# Shaping a helical minibinder against SpoVG

A phenylalanine stands out from one strand of the septation protein SpoVG of Ruminococcus gnavus, offering its ring to an approaching helix. The site continues across nearby isoleucines to a more polar stretch of lysines, glutamine and tyrosines. The binder is a helical miniprotein of 68 residues. All structures and outcomes here are computed, with a model's assessment of the interface taking the place of an experiment.

Target sequence: MNQEIRKEIIKDLELPEIVVQSMSLFPVQPKKTVSIVGIATVEVCGLTIKGVTVKQGQDGLFCNLPQYYSEKDGYRDVVRPTSKRIREAISEAVLQEYKVQKNRRWKT

Starting binder: GPPSRSELRRQFERAMEKLRSAIARGATDEVIDALQEAADLFDALDDDVEVADILLEILEYYEESLQQ

The two are predicted to dock like this:
Amino acid sequence: MNQEIRKEIIKDLELPEIVVQSMSLFPVQPKKTVSIVGIATVEVCGLTIKGVTVKQGQDGLFCNLPQYYSEKDGYRDVVRPTSKRIREAISEAVLQEYKVQKNRRWKT
Amino acid sequence: GPPSRSELRRQFERAMEKLRSAIARGATDEVIDALQEAADLFDALDDDVEVADILLEILEYYEESLQQ
């Protein structure tokens, strides 16, 4: 068996399941270059990450992970994805859920 | 000069008080105004997880109030 082909298939299949457990939308119109429009709770690998945000920037929507403030060190990561692929998968799941939730709220 | 983090946090707490009061009274326009203020303050507080948790709690409270 070609080991490199197997690794690529396994890599694609090894992304963790990402579930957006809930999302709260801000019923506000962005009036700044960057504005929060939603906050989500995300389940990954049996753990819940609270405070995952959706923001409207000048170039579109993006997703931020929560930060911890320390007087000594300033802001530090609360969670740290182990790869860029996992971070991007979390962001994509959250942004897609935001678009779905926004469309539902708009119709009601 | 620009407001300190302590001043921003104090402003956030006051916005939360306004928001809770407006929600309890069903004053929808006041809720929207207070949410806009809270969103601006949360952004100025650099997505602090403690602030995000407080904001999430009140958003859930508001969503529950709309279901009644």

In the starting model, the binder's second and third helices lie against target F26, I36 and I39. The acidic loop between those helices meets target K55, N64 and Y75, while the first helix reaches Y69 and Y75. Every swap is made in the binder, on the running best, and is judged against that design.

## Round 1: D47Q

D47Q is predicted to impair binding severely. Binder D47 sits in the loop, where it forms a salt bridge with target K55 and a hydrogen bond with N64. Glutamine is neutral and longer, so it probably gives up both the charge pairing and the fit. The variant has no reliable placement on the target, and the starting design stays.

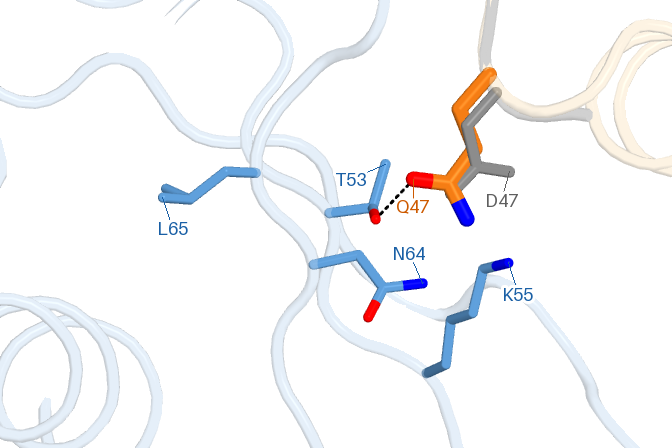
D47Q beside target T53, K55, N64 and L65, with the old side chain in gray, the new one in orange and target residues in blue. Here and below, any dashes link polar atoms that lie close in one sampled model; the text goes by what most predictions agree on, which may be fewer bonds.

## Round 2: V49G

V49G ranks far worse and is dropped. Early in the third helix, binder V49 rests against target P66, Q67 and V78, and its backbone hydrogen-bonds to that of Q67. The model cannot dock the glycine variant with confidence. Glycine removes the hydrophobic side chain and loosens the main chain, which could undermine both kinds of contact.

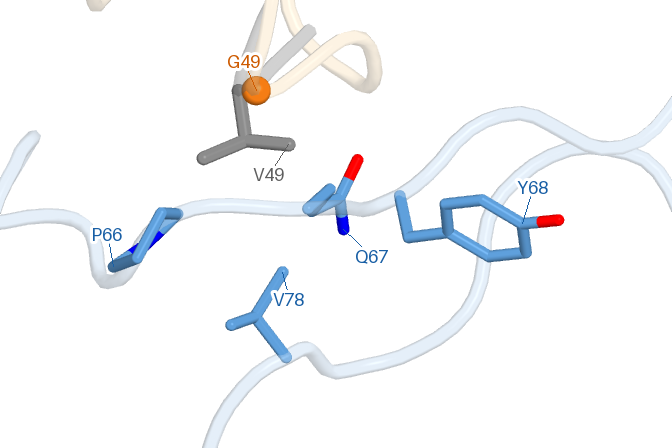
V49G, overlaid on the earlier design's pose, with target P66, Q67, Y68 and V78.

## Round 3: L35I

With L35I, the ranking is essentially unchanged. Binder L35, in the second helix, touches target P27; isoleucine keeps that contact and also reaches F26. Elsewhere, binder E63 loses its hydrogen bond to target S24. Either branched side chain seems to suit this nonpolar spot, and leucine is retained.

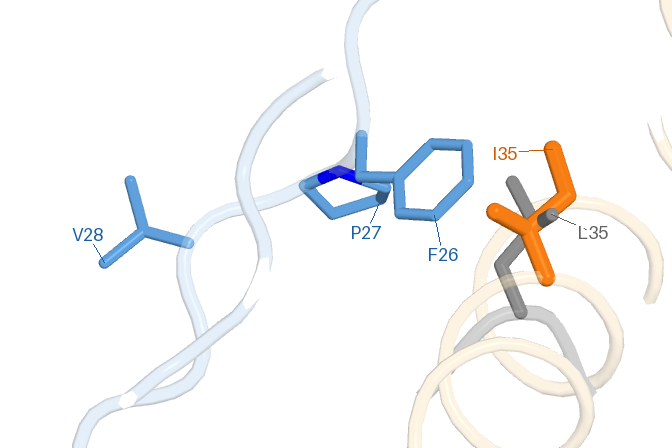
L35I next to target F26, P27 and V28.

## Round 4: D46E

D46E is predicted to improve binding and becomes the running best. This loop residue lies against target Y75 both before and after the swap, which adds a methylene and preserves the charge. Binder E63 again loses its hydrogen bond to target S24. The contacts do not explain the gain.

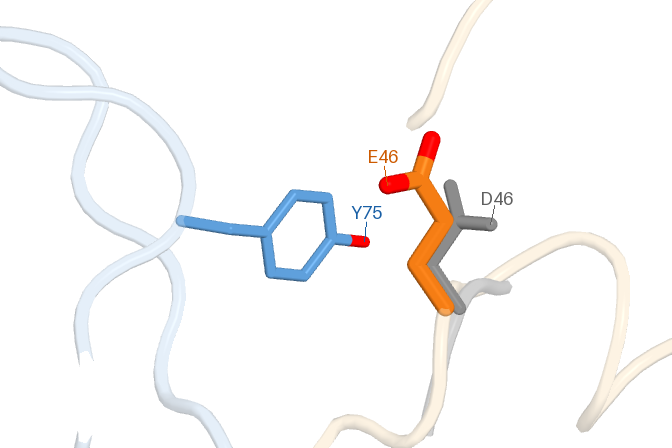
D46E alongside target Y75.

## Round 5: L55F

L55F makes no appreciable difference to predicted binding, so it is not kept. In the running best, L55 of the third helix contacts target F26 and I39, and phenylalanine does the same. Nearby, binder F42 picks up target I39 and E46 gains a backbone hydrogen bond to Q67. Binder D47 trades its hydrogen bond from target N64 to T53, and E63 loses its salt bridge to R105. The patch apparently has room for a ring without rewarding it.

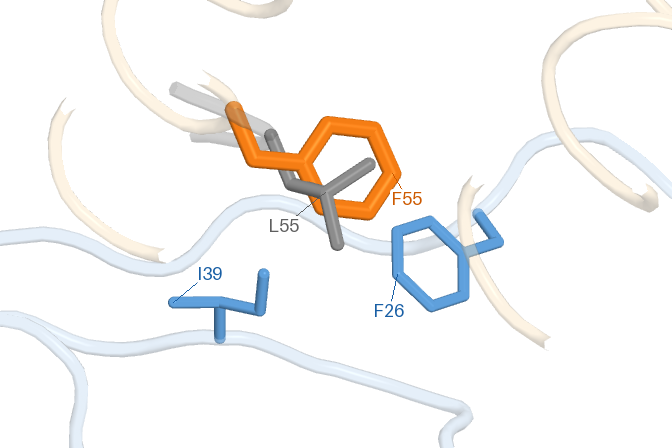
L55F with target F26 and I39.

## Round 6: R5Q

R5Q is predicted to destabilize the complex and is set aside. From the first helix, binder R5 lies along target Y69 and hydrogen-bonds to Y75. With glutamine, the binder's position becomes uncertain. Arginine's reach and flat, charged tip suit tyrosines, and a shorter, neutral side chain probably serves them less well.

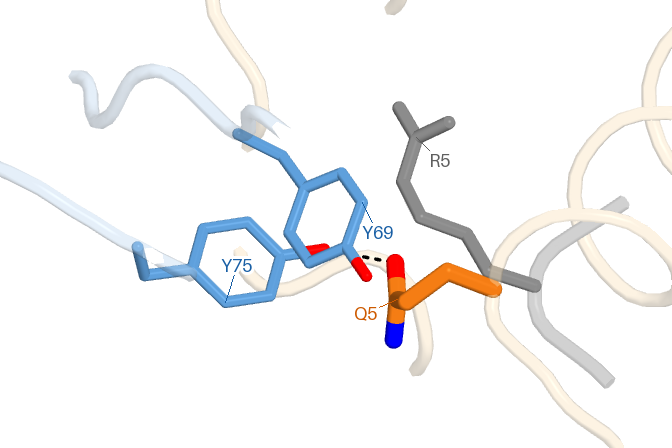
R5Q near target Y69 and Y75.

## Round 7: L55K

Predicted binding falls sharply with L55K, and leucine stays. The swap puts a charge where binder L55 meets target F26 and I39, and no dependable pose emerges. Since phenylalanine is tolerated here, the likely trouble is the cost of burying an ammonium group against a hydrophobic surface.

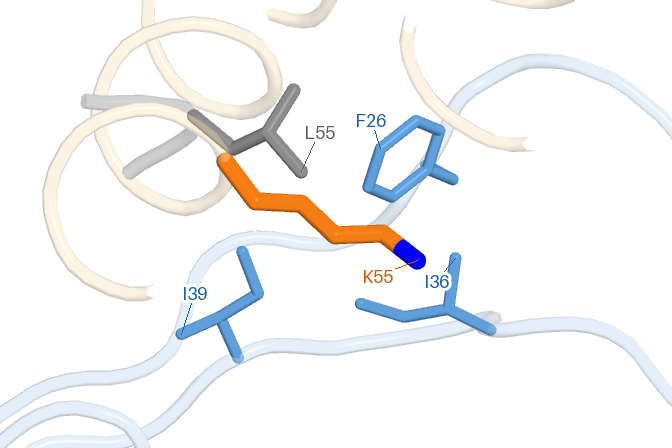
L55K, superimposed on the earlier design's pose, with target F26, I36 and I39.

## Round 8: F42Y + L55V

F42Y + L55V ranks far better, and both swaps are carried forward. Binder F42, in the second helix, covers target I36 and T53; tyrosine extends that coverage to I39. Meanwhile, the smaller V55 keeps target F26 but lets go of I39.

Around them, binder D43 gains contact with target I36, L56 reaches K50, and D47 adds a hydrogen bond to T53. Binder I32 loses target V28, and E63 loses its salt bridge to R105. Valine may make room for the tyrosine, whose ring and hydroxyl suit a border between nonpolar and polar surface. Neither swap is tested alone, so the gain belongs to the pair.

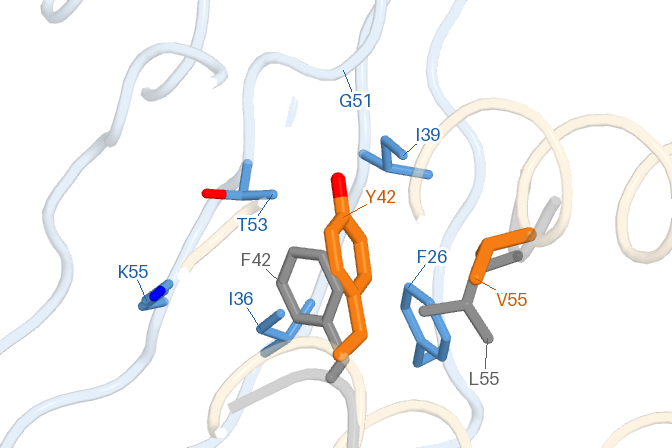
F42Y + L55V among target F26, I36, I39, G51, T53 and K55.

## Round 9: E46G + D48Q

E46G + D48Q is predicted to destabilize the complex greatly, and the pair is discarded. Binder E46 leans on target Y75, whereas D48 only grazes Q67, Y69 and Y75. Together the swaps strip negative charge from the loop and add flexibility, leaving no convincing docked arrangement. This round alone cannot say which is responsible.

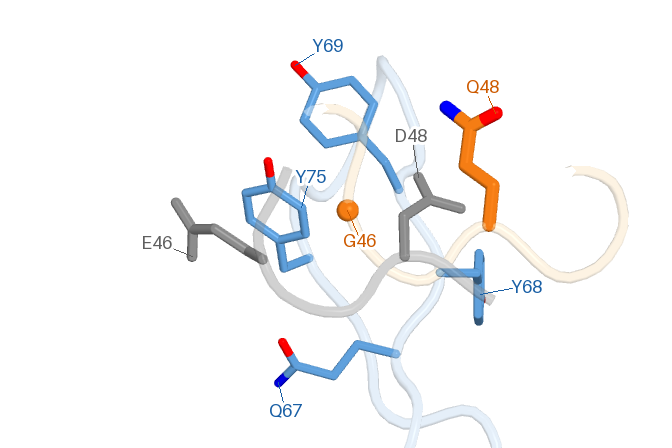
E46G + D48Q near target Q67, Y68, Y69 and Y75.

## Round 10: D48Q

D48Q on its own also ranks far worse, so it suffices for a loss like the previous one. Again the model finds no trustworthy pose. The faint contacts of binder D48 with target Q67, Y69 and Y75 do not account for this. An aspartate just ahead of a helix often caps it, so D48 may hold the loop and third helix in shape. It stays.

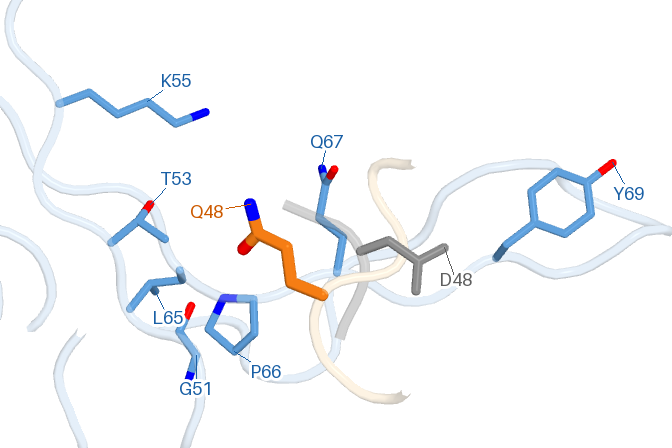
D48Q with target G51, T53, K55, L65, P66, Q67 and Y69.

## Round 11: L45M + D47P

L45M + D47P is predicted to impair binding heavily and is not adopted. Binder L45 ends the second helix with a backbone hydrogen bond to target Y75. D47 by now hydrogen-bonds to target T53 and N64, pairs with K55, and bonds backbone to backbone with Q67. The variant cannot be placed reliably. Proline removes the carboxylate and constrains the main chain, making it the likelier culprit, although methionine's share is not isolated.

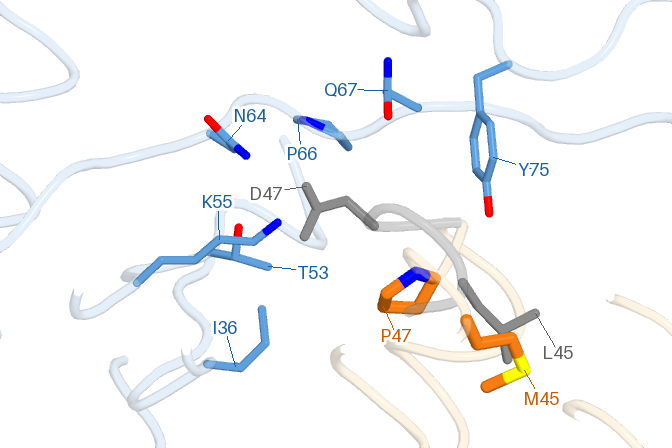
L45M + D47P with target I36, T53, K55, N64, P66, Q67 and Y75.

## Round 12: L45Q

L45Q ranks worse, leaving the running best as it is. The backbone hydrogen bond to target Y75 disappears, and glutamine only brushes that residue. Binder R5 also loses its hydrogen bond to Y75, D43 its salt bridge to K55, and L56 its contact with K50. New contacts from binder D43 to the target's I36 backbone, D47 to N64 and D48 to Y75 do not compensate. Leucine may help seat the end of the helix so that its backbone meets the tyrosine.

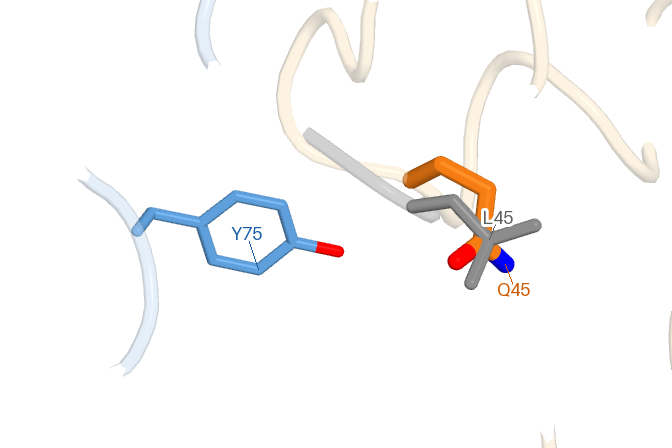
L45Q beside target Y75.

## Round 13: A39L

A39L is predicted to stabilize the complex and joins the running best. Binder A39 faces target F26 from the second helix, and leucine presents more nonpolar surface to the same ring. Binder L35 loses target P27 and V55 loses F26, yet the design comes out ahead. Fuller coverage of the ring from position 39 is a plausible reason.

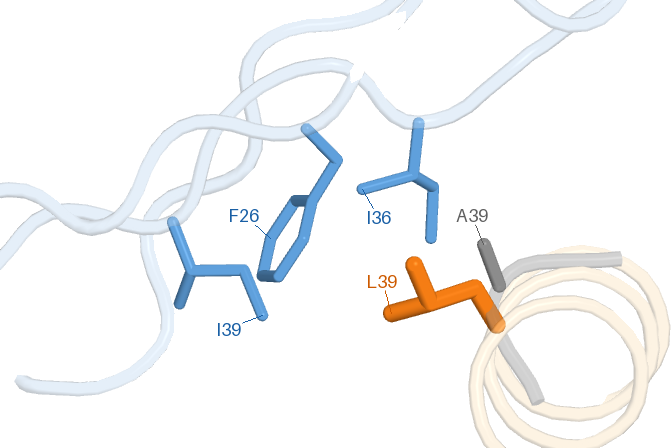
A39L with target F26, I36 and I39.

## Round 14: D48Q

Repeated with L39 in place, D48Q once more ranks far worse and is rejected. Binder D48 still scarcely meets target Q67, Y69 and Y75, yet its replacement leaves the pose unresolved. The improvement at position 39 does not rescue the swap, which is consistent with a structural role for the aspartate.

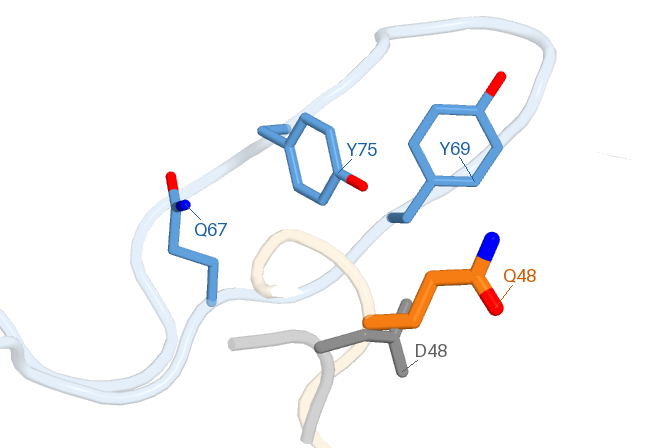
D48Q, laid over the earlier design's pose, with target Q67, Y69 and Y75.

## Round 15: E46G

E46G leaves predicted binding about where it is, and glutamate remains. Binder E46 rests on target Y75 and makes a backbone hydrogen bond to Q67; glycine only skims both. Binder R5 gains packing against Y75, while D47 loses its hydrogen bond to T53. The glutamate side chain thus looks dispensable in this background. That points to D48Q as the main problem in round 9 and cautions against crediting round 4 to better tyrosine packing.

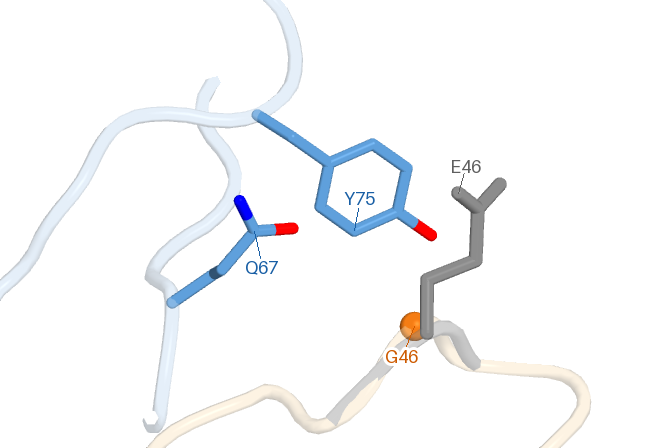
E46G near target Q67 and Y75.

## Round 16: D47G

A large predicted loss of binding follows D47G, so aspartate is kept. Glycine cannot supply the side-chain links from binder D47 to target T53, K55 and N64, and it may loosen the backbone pairing with Q67. No credible pose remains. Taken with the glutamine result, this suggests that the polar pocket needs a short, negatively charged side chain.

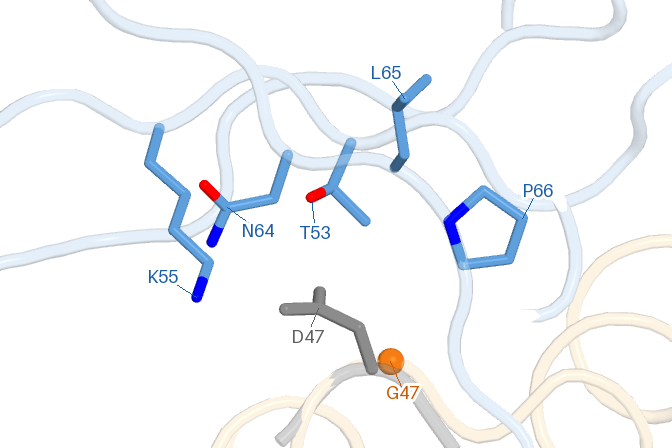
D47G with target T53, K55, N64, L65 and P66.

## Round 17: L35I

L35I ranks about level with the running best and is not taken up. Binder L35 now contacts target F26, as does isoleucine, and binder L39 gains a contact with target I36. As in round 3, the position seems indifferent to where the side chain branches.

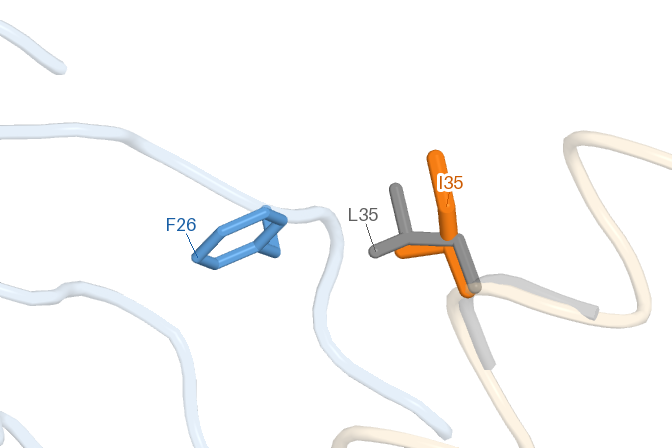
L35I against target F26.

## The resulting design

The overall best is the design from round 13, carrying A39L + F42Y + D46E + L55V. It ranks far better than the start, and its interface is predicted with confidence.

Final binder: GPPSRSELRRQFERAMEKLRSAIARGATDEVIDALQEALDLYDALEDDVEVADIVLEILEYYEESLQQ

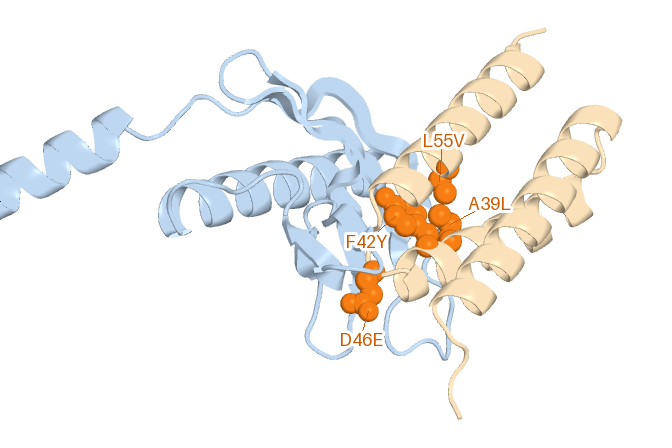
The whole final complex, with the target in pale blue, the binder in pale orange and side chains that differ from the start as orange spheres.

## What SpoVG wants from a binder

The predictions favor hydrophobic cover over target F26, I36 and I39. Binder L35, L39 and L59 surround F26, with leucine preferred over alanine at 39 and isoleucine equally acceptable at 35. Binder Y42 spans target I36, I39 and T53, and L56 also meets I39. Tyrosine at 42 is favored together with valine at 55, a position that accepts nonpolar side chains of different sizes but not lysine.

On the polar side, the predictions favor aspartate at binder 47, facing target T53, K55 and N64, and aspartate at 48 despite its sparse contacts. Binder V49 supplies nonpolar packing against target P66, Q67, Y68 and V78, and pairs with the Q67 backbone. Arginine at 5 and leucine at 45 are the preferred partners for target Y69 and Y75 respectively. Position 46 is more forgiving, with glutamate ranking above aspartate and glycine later matching it. Binder D40 and D43 pair with target K32 and K55, though neither is varied.

The changes to avoid, by these predictions, are a positive charge at 55, loss of the aspartate at 47 or 48, glycine at 49, and glutamine at 5 or 45.